User: My target is the biotin carboxyl carrier protein of Clostridium acetyl-CoA carboxylase: MINISDLEKILEIVEKHNISHFEFEQEKSKVIIDKENSKKCDLNNEDVYNEQDKKMINLKEDNKESDVQKIYIKSELAGTFYIRKEEGAEEFVKLHDVINENTVVGLIEVMKLFNEVESGINGEVIDILVKDGDFVEYGQPLFEIKPI

My starting design is a 75-residue minibinder: GYEIERLRITPEEDKYGKLELPIDLYVKSDDVIKVAFEMIERALMYAKYHPRVKYINLYVENEKGEEVTIPVTLN

Structure prediction before any mutation:
């Protein structure tokens, strides 16, 4: 059950951050706050011609490898990648390991918390594209997998 | 503090290239509301530096099955 202190905290959070909509739901309590932002300073007169040209470039086939299907386990978050649970531990997976969709293949440290990276794919690890401690971006390939 | 049993963050991209961050957090805590406030502030700080993030959907549950849900839309 939320109390007045909780409501004050909610208002503080909404005021402090660039939020247009905030909901809080717990048991039978629901708080909804919509923040009408004043100005979308959409004052950009960027008749920026060059931005339209990007559509034409989208026709470029970036798959130059004769379109051989390559399957990757990709990062779902931007953060620091670790291939082992802790210093001194064994790697979650090694080159040529056979894994299933539920196999944990690494960790990504994000928001000061560790998030497990699950394979999502049944197959064999044929390449490891990142190193322990590397920063990775959303969508970055981490492992190349040969599907089984 | 609280002990985290499980954290799962499974981003999804919409057709406009914006990211939704579903955050599922399972904790050992008697105060699930405080945990939810801590986590949503961390998620908002993350979003500050990752401007593709448009939506955050936080879910927190403790061992007793007490739940908090915080959907947020960013500008």
């Amino acid at each position: 059950m939320i109390n007045i202190s909780d409501l004050e905290k909610i208002l503080e959070i909404v005021e402090k951050h660039n939020i247009s909509h905030f909901e809080f739901e717990q048991e039978k309590s629901k708080v909804i706050i919509d923040k009408e932002n004043s100005k979308k300073c959409d004052l950009n007169n960027e008749d920026v011609y060059n931005e339209q040209d990007k559509k034409m470039i989208n026709l470029k086939e970036d798959n130059k490898e004769s379109d051989v299907q390559k399957i990757y386990i990709k990062s779902e978050l931007a953060g620091t990648f670790y291939i082992r649970k802790e210093e001194g531990a064994e790697e979650f997976v090694k080159l040529h390991d056979v894994i299933n969709e539920n196999t944990v293949v690494g960790l990504i440290e994000v928001m000061k918390l560790f998030n497990e990276v699950e394979s999502g794919i049944n197959g064999e690890v044929i390449d490891i594209l990142v190193k322990d401690g590397d920063f990775v971006e959303y969508g970055q390939p981490l492992f190349e997998i040969k599907p089984i | 503090g609280y002990e985290i049993e499980r954290l799962r963050i499974t981003p999804e991209e919409d057709k406009y290239g914006k990211l939704e961050l579903p955050i599922d957090l399972y904790v050992k805590s008697d105060d699930v509301i405080k945990v939810a406030f801590e986590m949503i502030e961390r998620a908002l700080m993350y979003a500050k530096y990752h401007p593709r993030v448009k939506y955050i959907n936080l879910y927190v549950e403790n061992e007793k099955g007490e739940e908090v849900t915080i959907p947020v839309t960013l500008n």

How does it sit on the target?

Reply: The binder's last strand pairs with the target's strand from Ser20 to Glu25. Its helix lies across target Ile10, Ile13 and Phe24 and reaches Met111, while its first strand meets target Leu113. All structures and binding changes here are computed, and none is confirmed by measurement. Each mutant is compared with the template, the best design so far.

User: Binder Phe37, in the helix, rests against target Asp6, Lys9, Ile10 and Phe24, while loop residue Arg52 grazes target Tyr138. Do Phe37 to Gln and Arg52 to Met leave the target bound more firmly?

Reply: No, far less firmly in the prediction, with no reliable pose. Polar glutamine probably suits that largely greasy patch poorly, though either replacement could contribute.

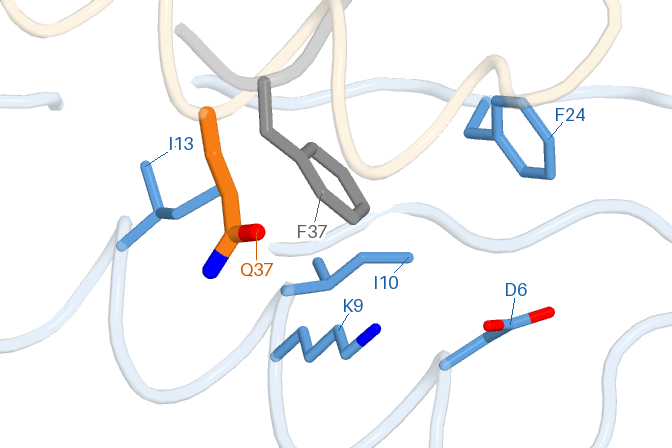
Phe37 to Gln near target Asp6, Lys9, Ile10 and Phe24, with the old side chain gray, the new orange and target residues blue. These views use one predicted model apiece and draw its polar contacts as dashes; only those that persist from model to model count as bonds in the text.

User: Binder Ile4, in the first strand, touches target Leu113, and helix residue Ala43 touches target Met111. Would you expect Ile4 to Val with Ala43 to Asp to loosen the hold?

Reply: Yes, the predicted hold loosens greatly, and no convincing complex forms. A charge beside the target's nonpolar methionine is a plausible cause.

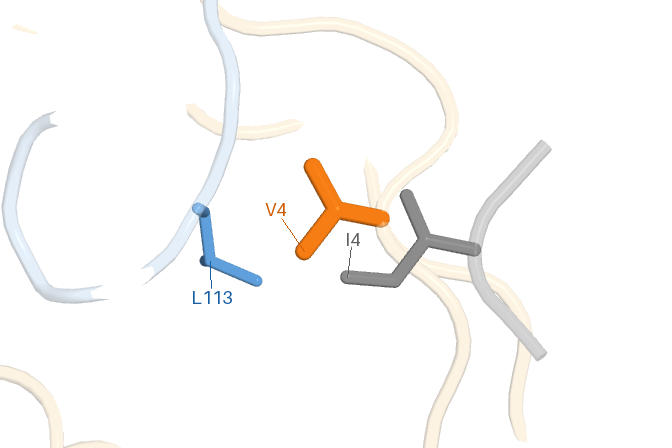
Ile4 to Val beside target Leu113.

User: At the binder's tail, Leu74 touches target Ile19, and Asn75 hydrogen-bonds to target Asn18 and Asn37. I might order Leu74 to Met with Asn75 to Pro. Does it bind better or worse?

Reply: Neither, predicted binding is about the same. Both new residues touch target Ile19, and proline also meets target Asn18, perhaps offsetting the lost hydrogen bonds.

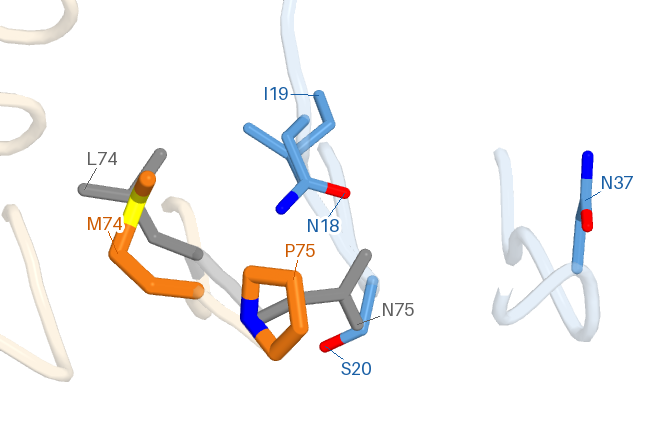
Leu74 to Met and Asn75 to Pro near target Asn18, Ile19 and Asn37.

User: Binder Ile33, in the helix, lies against target Phe24 and Gln26, and strand residue Glu67 skims target Glu25 to Glu27. Is binding firmer with Ile33 to His and Glu67 to Ser?

Reply: No, it is modelled as less firm. Histidine keeps those neighbors and hydrogen-bonds to target Asp6 and Gln26, while serine stays peripheral. The new bonds may not repay the cost of taking polar groups out of water.

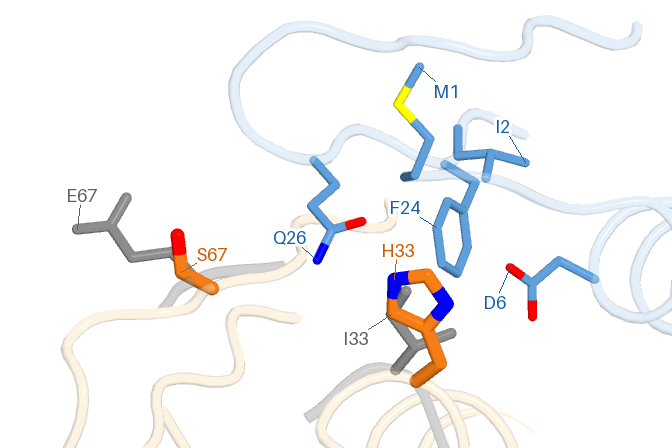
Ile33 to His and Glu67 to Ser near target Asp6, Phe24 and Gln26.

User: On the binder's helix, Leu44 contacts target His17 and Ile19, while Tyr46 touches target Val110 and Met111 and hydrogen-bonds to the target's Ala78 backbone. Would Leu44 to Ile with Tyr46 to Asn loosen the hold?

Reply: Yes, the computed hold loosens sharply, leaving no dependable pose. Asparagine is probably too short to replace tyrosine's packing and hydrogen bond, though the two effects aren't separated.

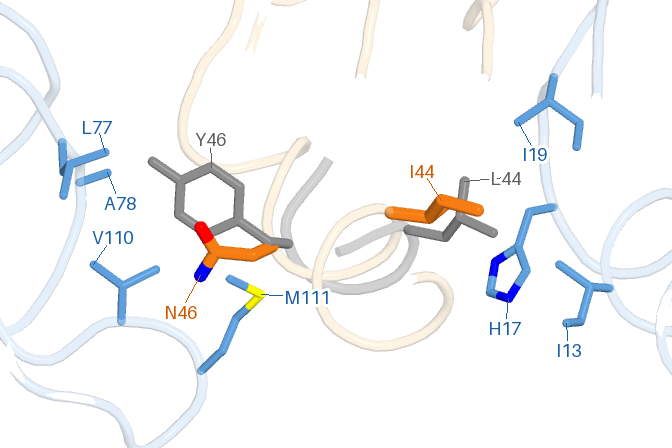
Leu44 to Ile and Tyr46 to Asn near target His17, Ile19, Ala78 and Met111.

User: In the binder's strands, Leu7 touches target Leu113, and Lys18 has no lasting contact. Is Leu7 to His with Lys18 to Arg better or worse?

Reply: Far better in predicted binding, so this becomes the template. Histidine keeps the packing and hydrogen-bonds to target Asn115 and the target's Phe114 backbone. Those bonds likely explain the gain, since arginine finds no regular partner, but neither replacement is tested alone.

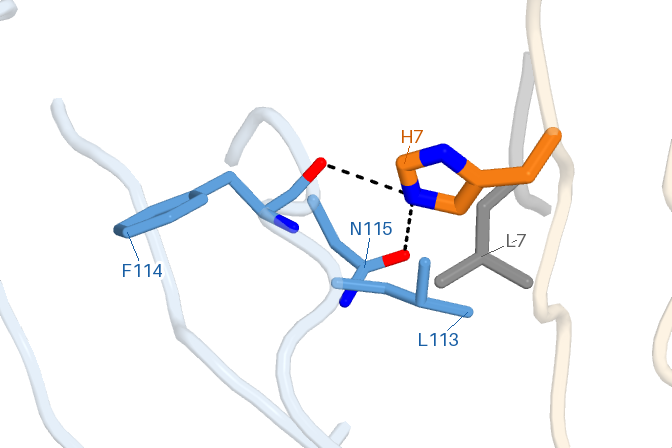
Leu7 to His beside target Leu113, Phe114 and Asn115.

User: In this template's helix, Met39 contacts target Met111 and Leu113, while Glu41 touches target Ile13 and forms a salt bridge with target Lys9. Do Met39 to Ile and Glu41 to Ala hold the target more firmly?

Reply: No, less firmly, by prediction. Neither new residue keeps a steady contact, suggesting that the longer side chains supply useful packing or charge pairing.

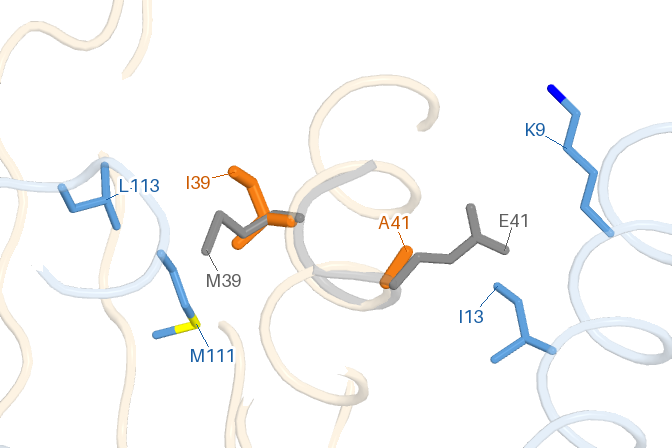
Met39 to Ile and Glu41 to Ala near target Lys9, Ile13, Met111 and Leu113.

User: Binder Ala43 now only brushes target Met111, and binder Glu67 still skims target Glu25 to Glu27. Would Ala43 to Thr with Glu67 to Pro weaken the hold?

Reply: No, the expected hold is essentially unchanged. Threonine settles against target Met111 and proline remains marginal. A small, uncharged side chain seems acceptable at binder position 43.

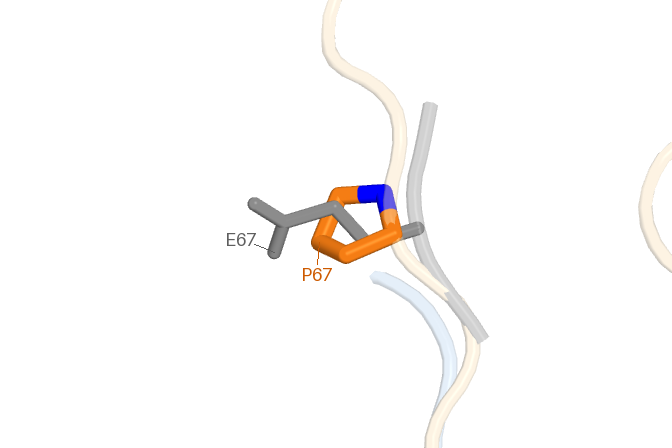
Glu67 to Pro, with no target residue near enough to draw.

User: Early in the binder's helix, Val32 grazes target Gln26, and Lys34 has no consistent partner. If I order Val32 to Ile with Lys34 to Glu, is binding better or worse?

Reply: Neither, it is computed to be similar. Isoleucine also grazes target Gln26 and glutamate stays unengaged, probably why the charge reversal is tolerated.

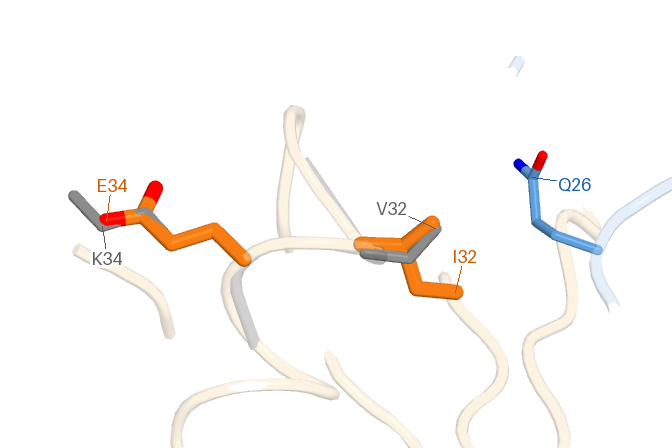
Val32 to Ile and Lys34 to Glu near target Gln26.

User: Binder Tyr16, in a loop, lacks a steady contact, and helix residue Ile40 just reaches target Ile13. I'm curious whether Tyr16 to Trp with Ile40 to Arg binds more firmly.

Reply: No, much less firmly, as modelled. Tryptophan stays unengaged, arginine meets target Ile19, and the binder shifts, its Phe37 losing target Asp6 and Lys9. A long, charged side chain may fit poorly among those isoleucines.

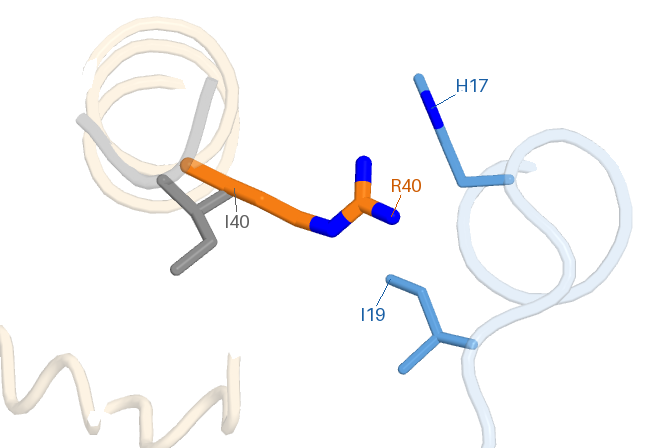
Ile40 to Arg near target His17 and Ile19.

User: Binder Leu19, in a strand, leans on target Tyr138, and binder Ala43 brushes target Met111. Would Leu19 to Tyr with Ala43 to Glu loosen the hold?

Reply: Yes, a large loss is predicted, with no credible pose. Both mutants with an acid at binder position 43 fare badly, which suggests charge is unwelcome there, though each carries another replacement.

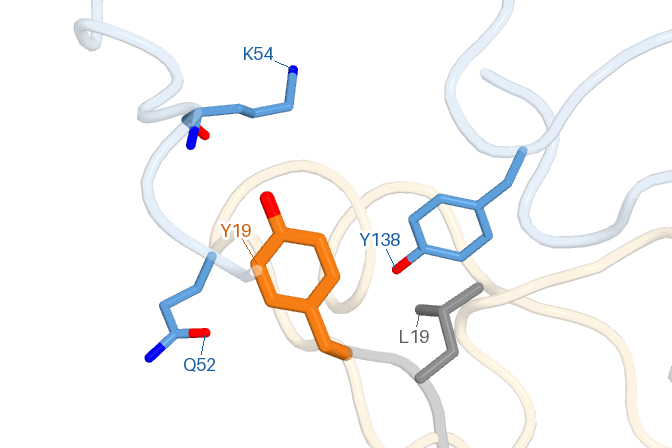
Leu19 to Tyr near target Gln52, Lys54 and Tyr138.

User: Binder Ile70, in the last strand, touches target Phe22 and Phe24, and binder Asn75 hydrogen-bonds to target Asn18. Does Ile70 to Ser with Asn75 to Gln bind better or worse?

Reply: Neither, the prediction is about level. Serine loses target Phe22 but bonds to the target's Glu23 backbone, and glutamine adds a bond to the target's Ile19 backbone. Binder Ala36 and Ile40 move against the two target rings, possibly compensating.

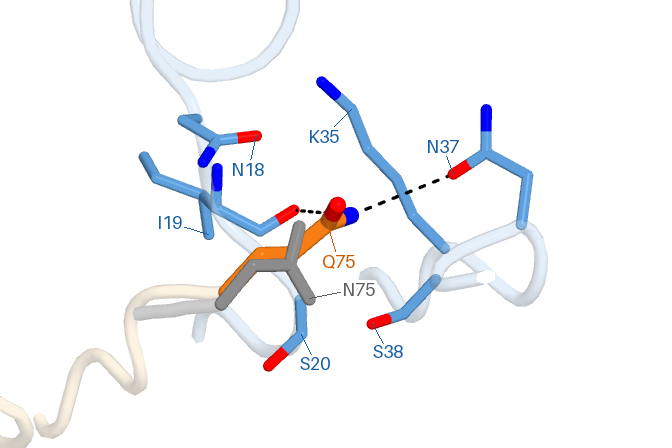
Asn75 to Gln near target Asn18, Ile19 and Ser20.

User: Binder His7 bonds to target Phe114 and Asn115, and binder Phe37 covers the patch around target Ile10 and Phe24. Is the target held more firmly after His7 to Asn and Phe37 to Ala?

Reply: No, far less firmly in the model. Asparagine keeps the bond to target Asn115 but loses the other, alanine merely grazes target Ile13, and the salt bridge to target Lys9 disappears. Both sites may contribute.

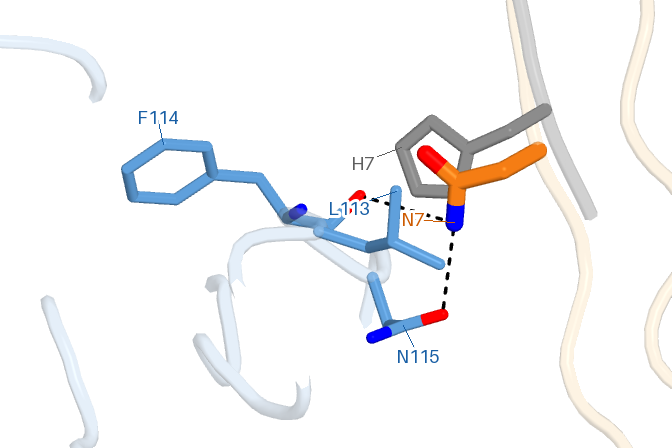
His7 to Asn beside target Leu113, Phe114 and Asn115.

User: Binder Leu44 touches target His17 and Ile19, and strand residue Val72 touches target Ile19 and Phe22. Would you expect Leu44 to Ile with Val72 to Ser to loosen the grip?

Reply: Yes, the predicted grip loosens. Isoleucine keeps leucine's partners, but serine loses target Ile19, so reduced hydrophobic packing is the likelier cause.

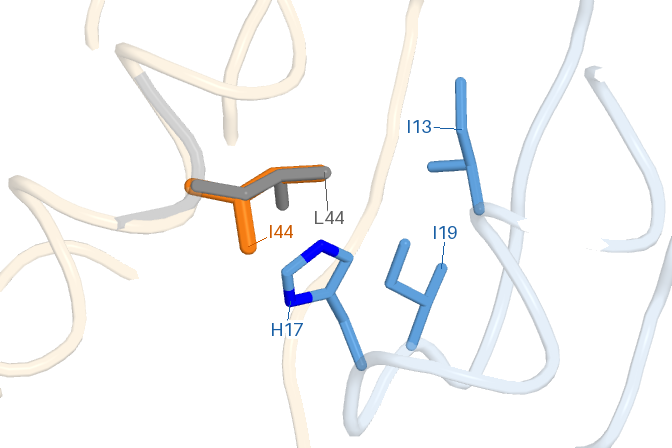
Leu44 to Ile near target Ile13, His17 and Ile19.

User: In the binder's loops, Pro11 contacts target Leu77, and His50 contacts target Phe135. I'm considering Pro11 to Leu with His50 to Gln. Is that better or worse?

Reply: Better; predicted binding improves, and this becomes the template. Leucine spans target Leu77 and Tyr138, while glutamine makes only glancing contacts. Binder Ile4, Ile9 and Glu13 also pick up target Leu113, Met111 and Tyr138, respectively. This broader packing may explain the pair's gain.

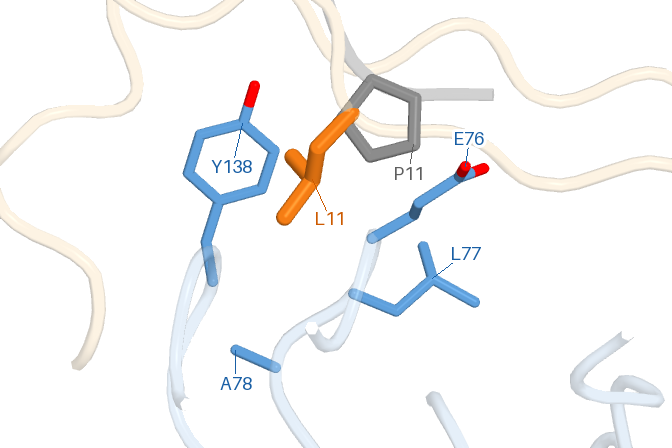
Pro11 to Leu near target Leu77 and Tyr138.

User: Binder Glu13, in a strand, now rests on target Tyr138, and binder Leu74 skims target Asn18 to Ser20. Do Glu13 to Val and Leu74 to Lys make binding firmer?

Reply: No, it is predicted to be far weaker, without a trustworthy pose. The modest contacts of the old residues don't explain so large a loss.

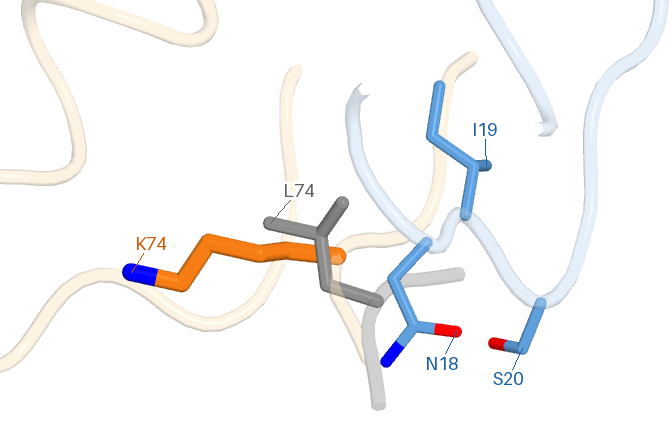
Leu74 to Lys near target Asn18, Ile19 and Ser20.

User: Binder Val32 grazes target Gln26, and binder Pro71 pairs backbones with target Glu23. Would Val32 to Ile with Pro71 to Lys loosen the hold?

Reply: No, the computed hold is about the same. Isoleucine has no lasting contact, and lysine preserves the pairing, which presumably depends little on this side chain.

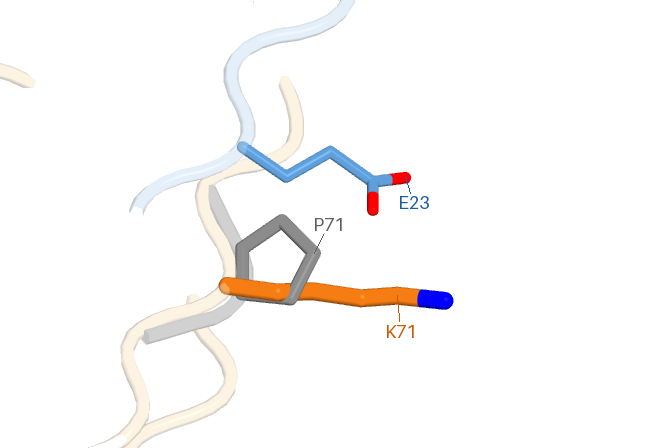
Pro71 to Lys beside target Glu23.

User: Binder Phe37 sits against target Asp6, Lys9, Ile10 and Phe24, while binder Met39 now just brushes target Leu113. Does Phe37 to Leu with Met39 to Phe bind better or worse?

Reply: Neither, expected binding is similar. Leucine covers the same patch plus target Ile13, and the new phenylalanine meets target Met111 and Leu113. Given the glutamine and alanine mutants, binder position 37 seems to need hydrophobic bulk, though the second replacement could mask a loss.

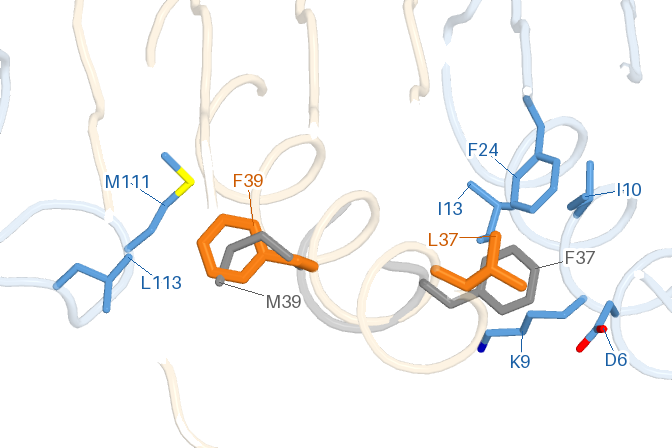
Phe37 to Leu and Met39 to Phe near target Ile10, Phe24, Met111 and Leu113.

User: Which design comes out best, and what does this target want?

Reply: The best carries Leu7 to His, Lys18 to Arg, Pro11 to Leu and His50 to Gln, and is predicted to bind far better than the start: GYEIERHRITLEEDKYGRLELPIDLYVKSDDVIKVAFEMIERALMYAKYQPRVKYINLYVENEKGEEVTIPVTLN

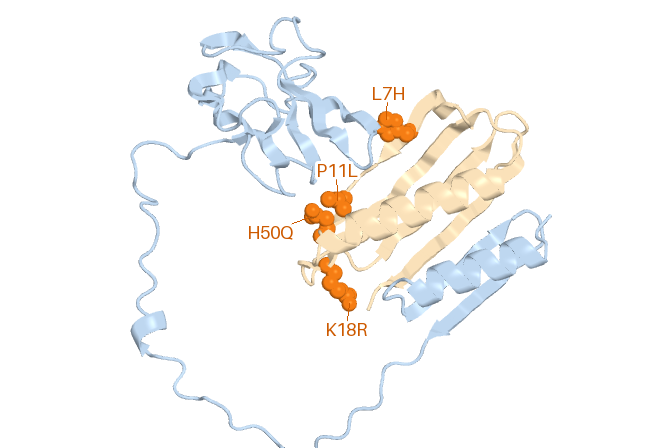
The final complex, with the target pale blue, the binder pale orange and the replaced side chains as orange spheres.

Because replacements come in pairs, individual preferences are inferences. The predictions favor a binder strand that pairs backbones with the target through positions 69, 71 and 73, supported by nonpolar side chains at 33, 44 and 72 and a bulky hydrophobe at 37. They also favor keeping binder Glu41 opposite target Lys9, and binder Tyr46 against target Val110 and Met111. Histidine at binder position 7 combines packing with hydrogen bonds, and leucine at 11 reaches target Leu77 and Tyr138.

Binder positions 32, 34, 71 and 75 appear tolerant. The predictions argue against acids at 43, arginine at 40, and small or polar side chains at 37.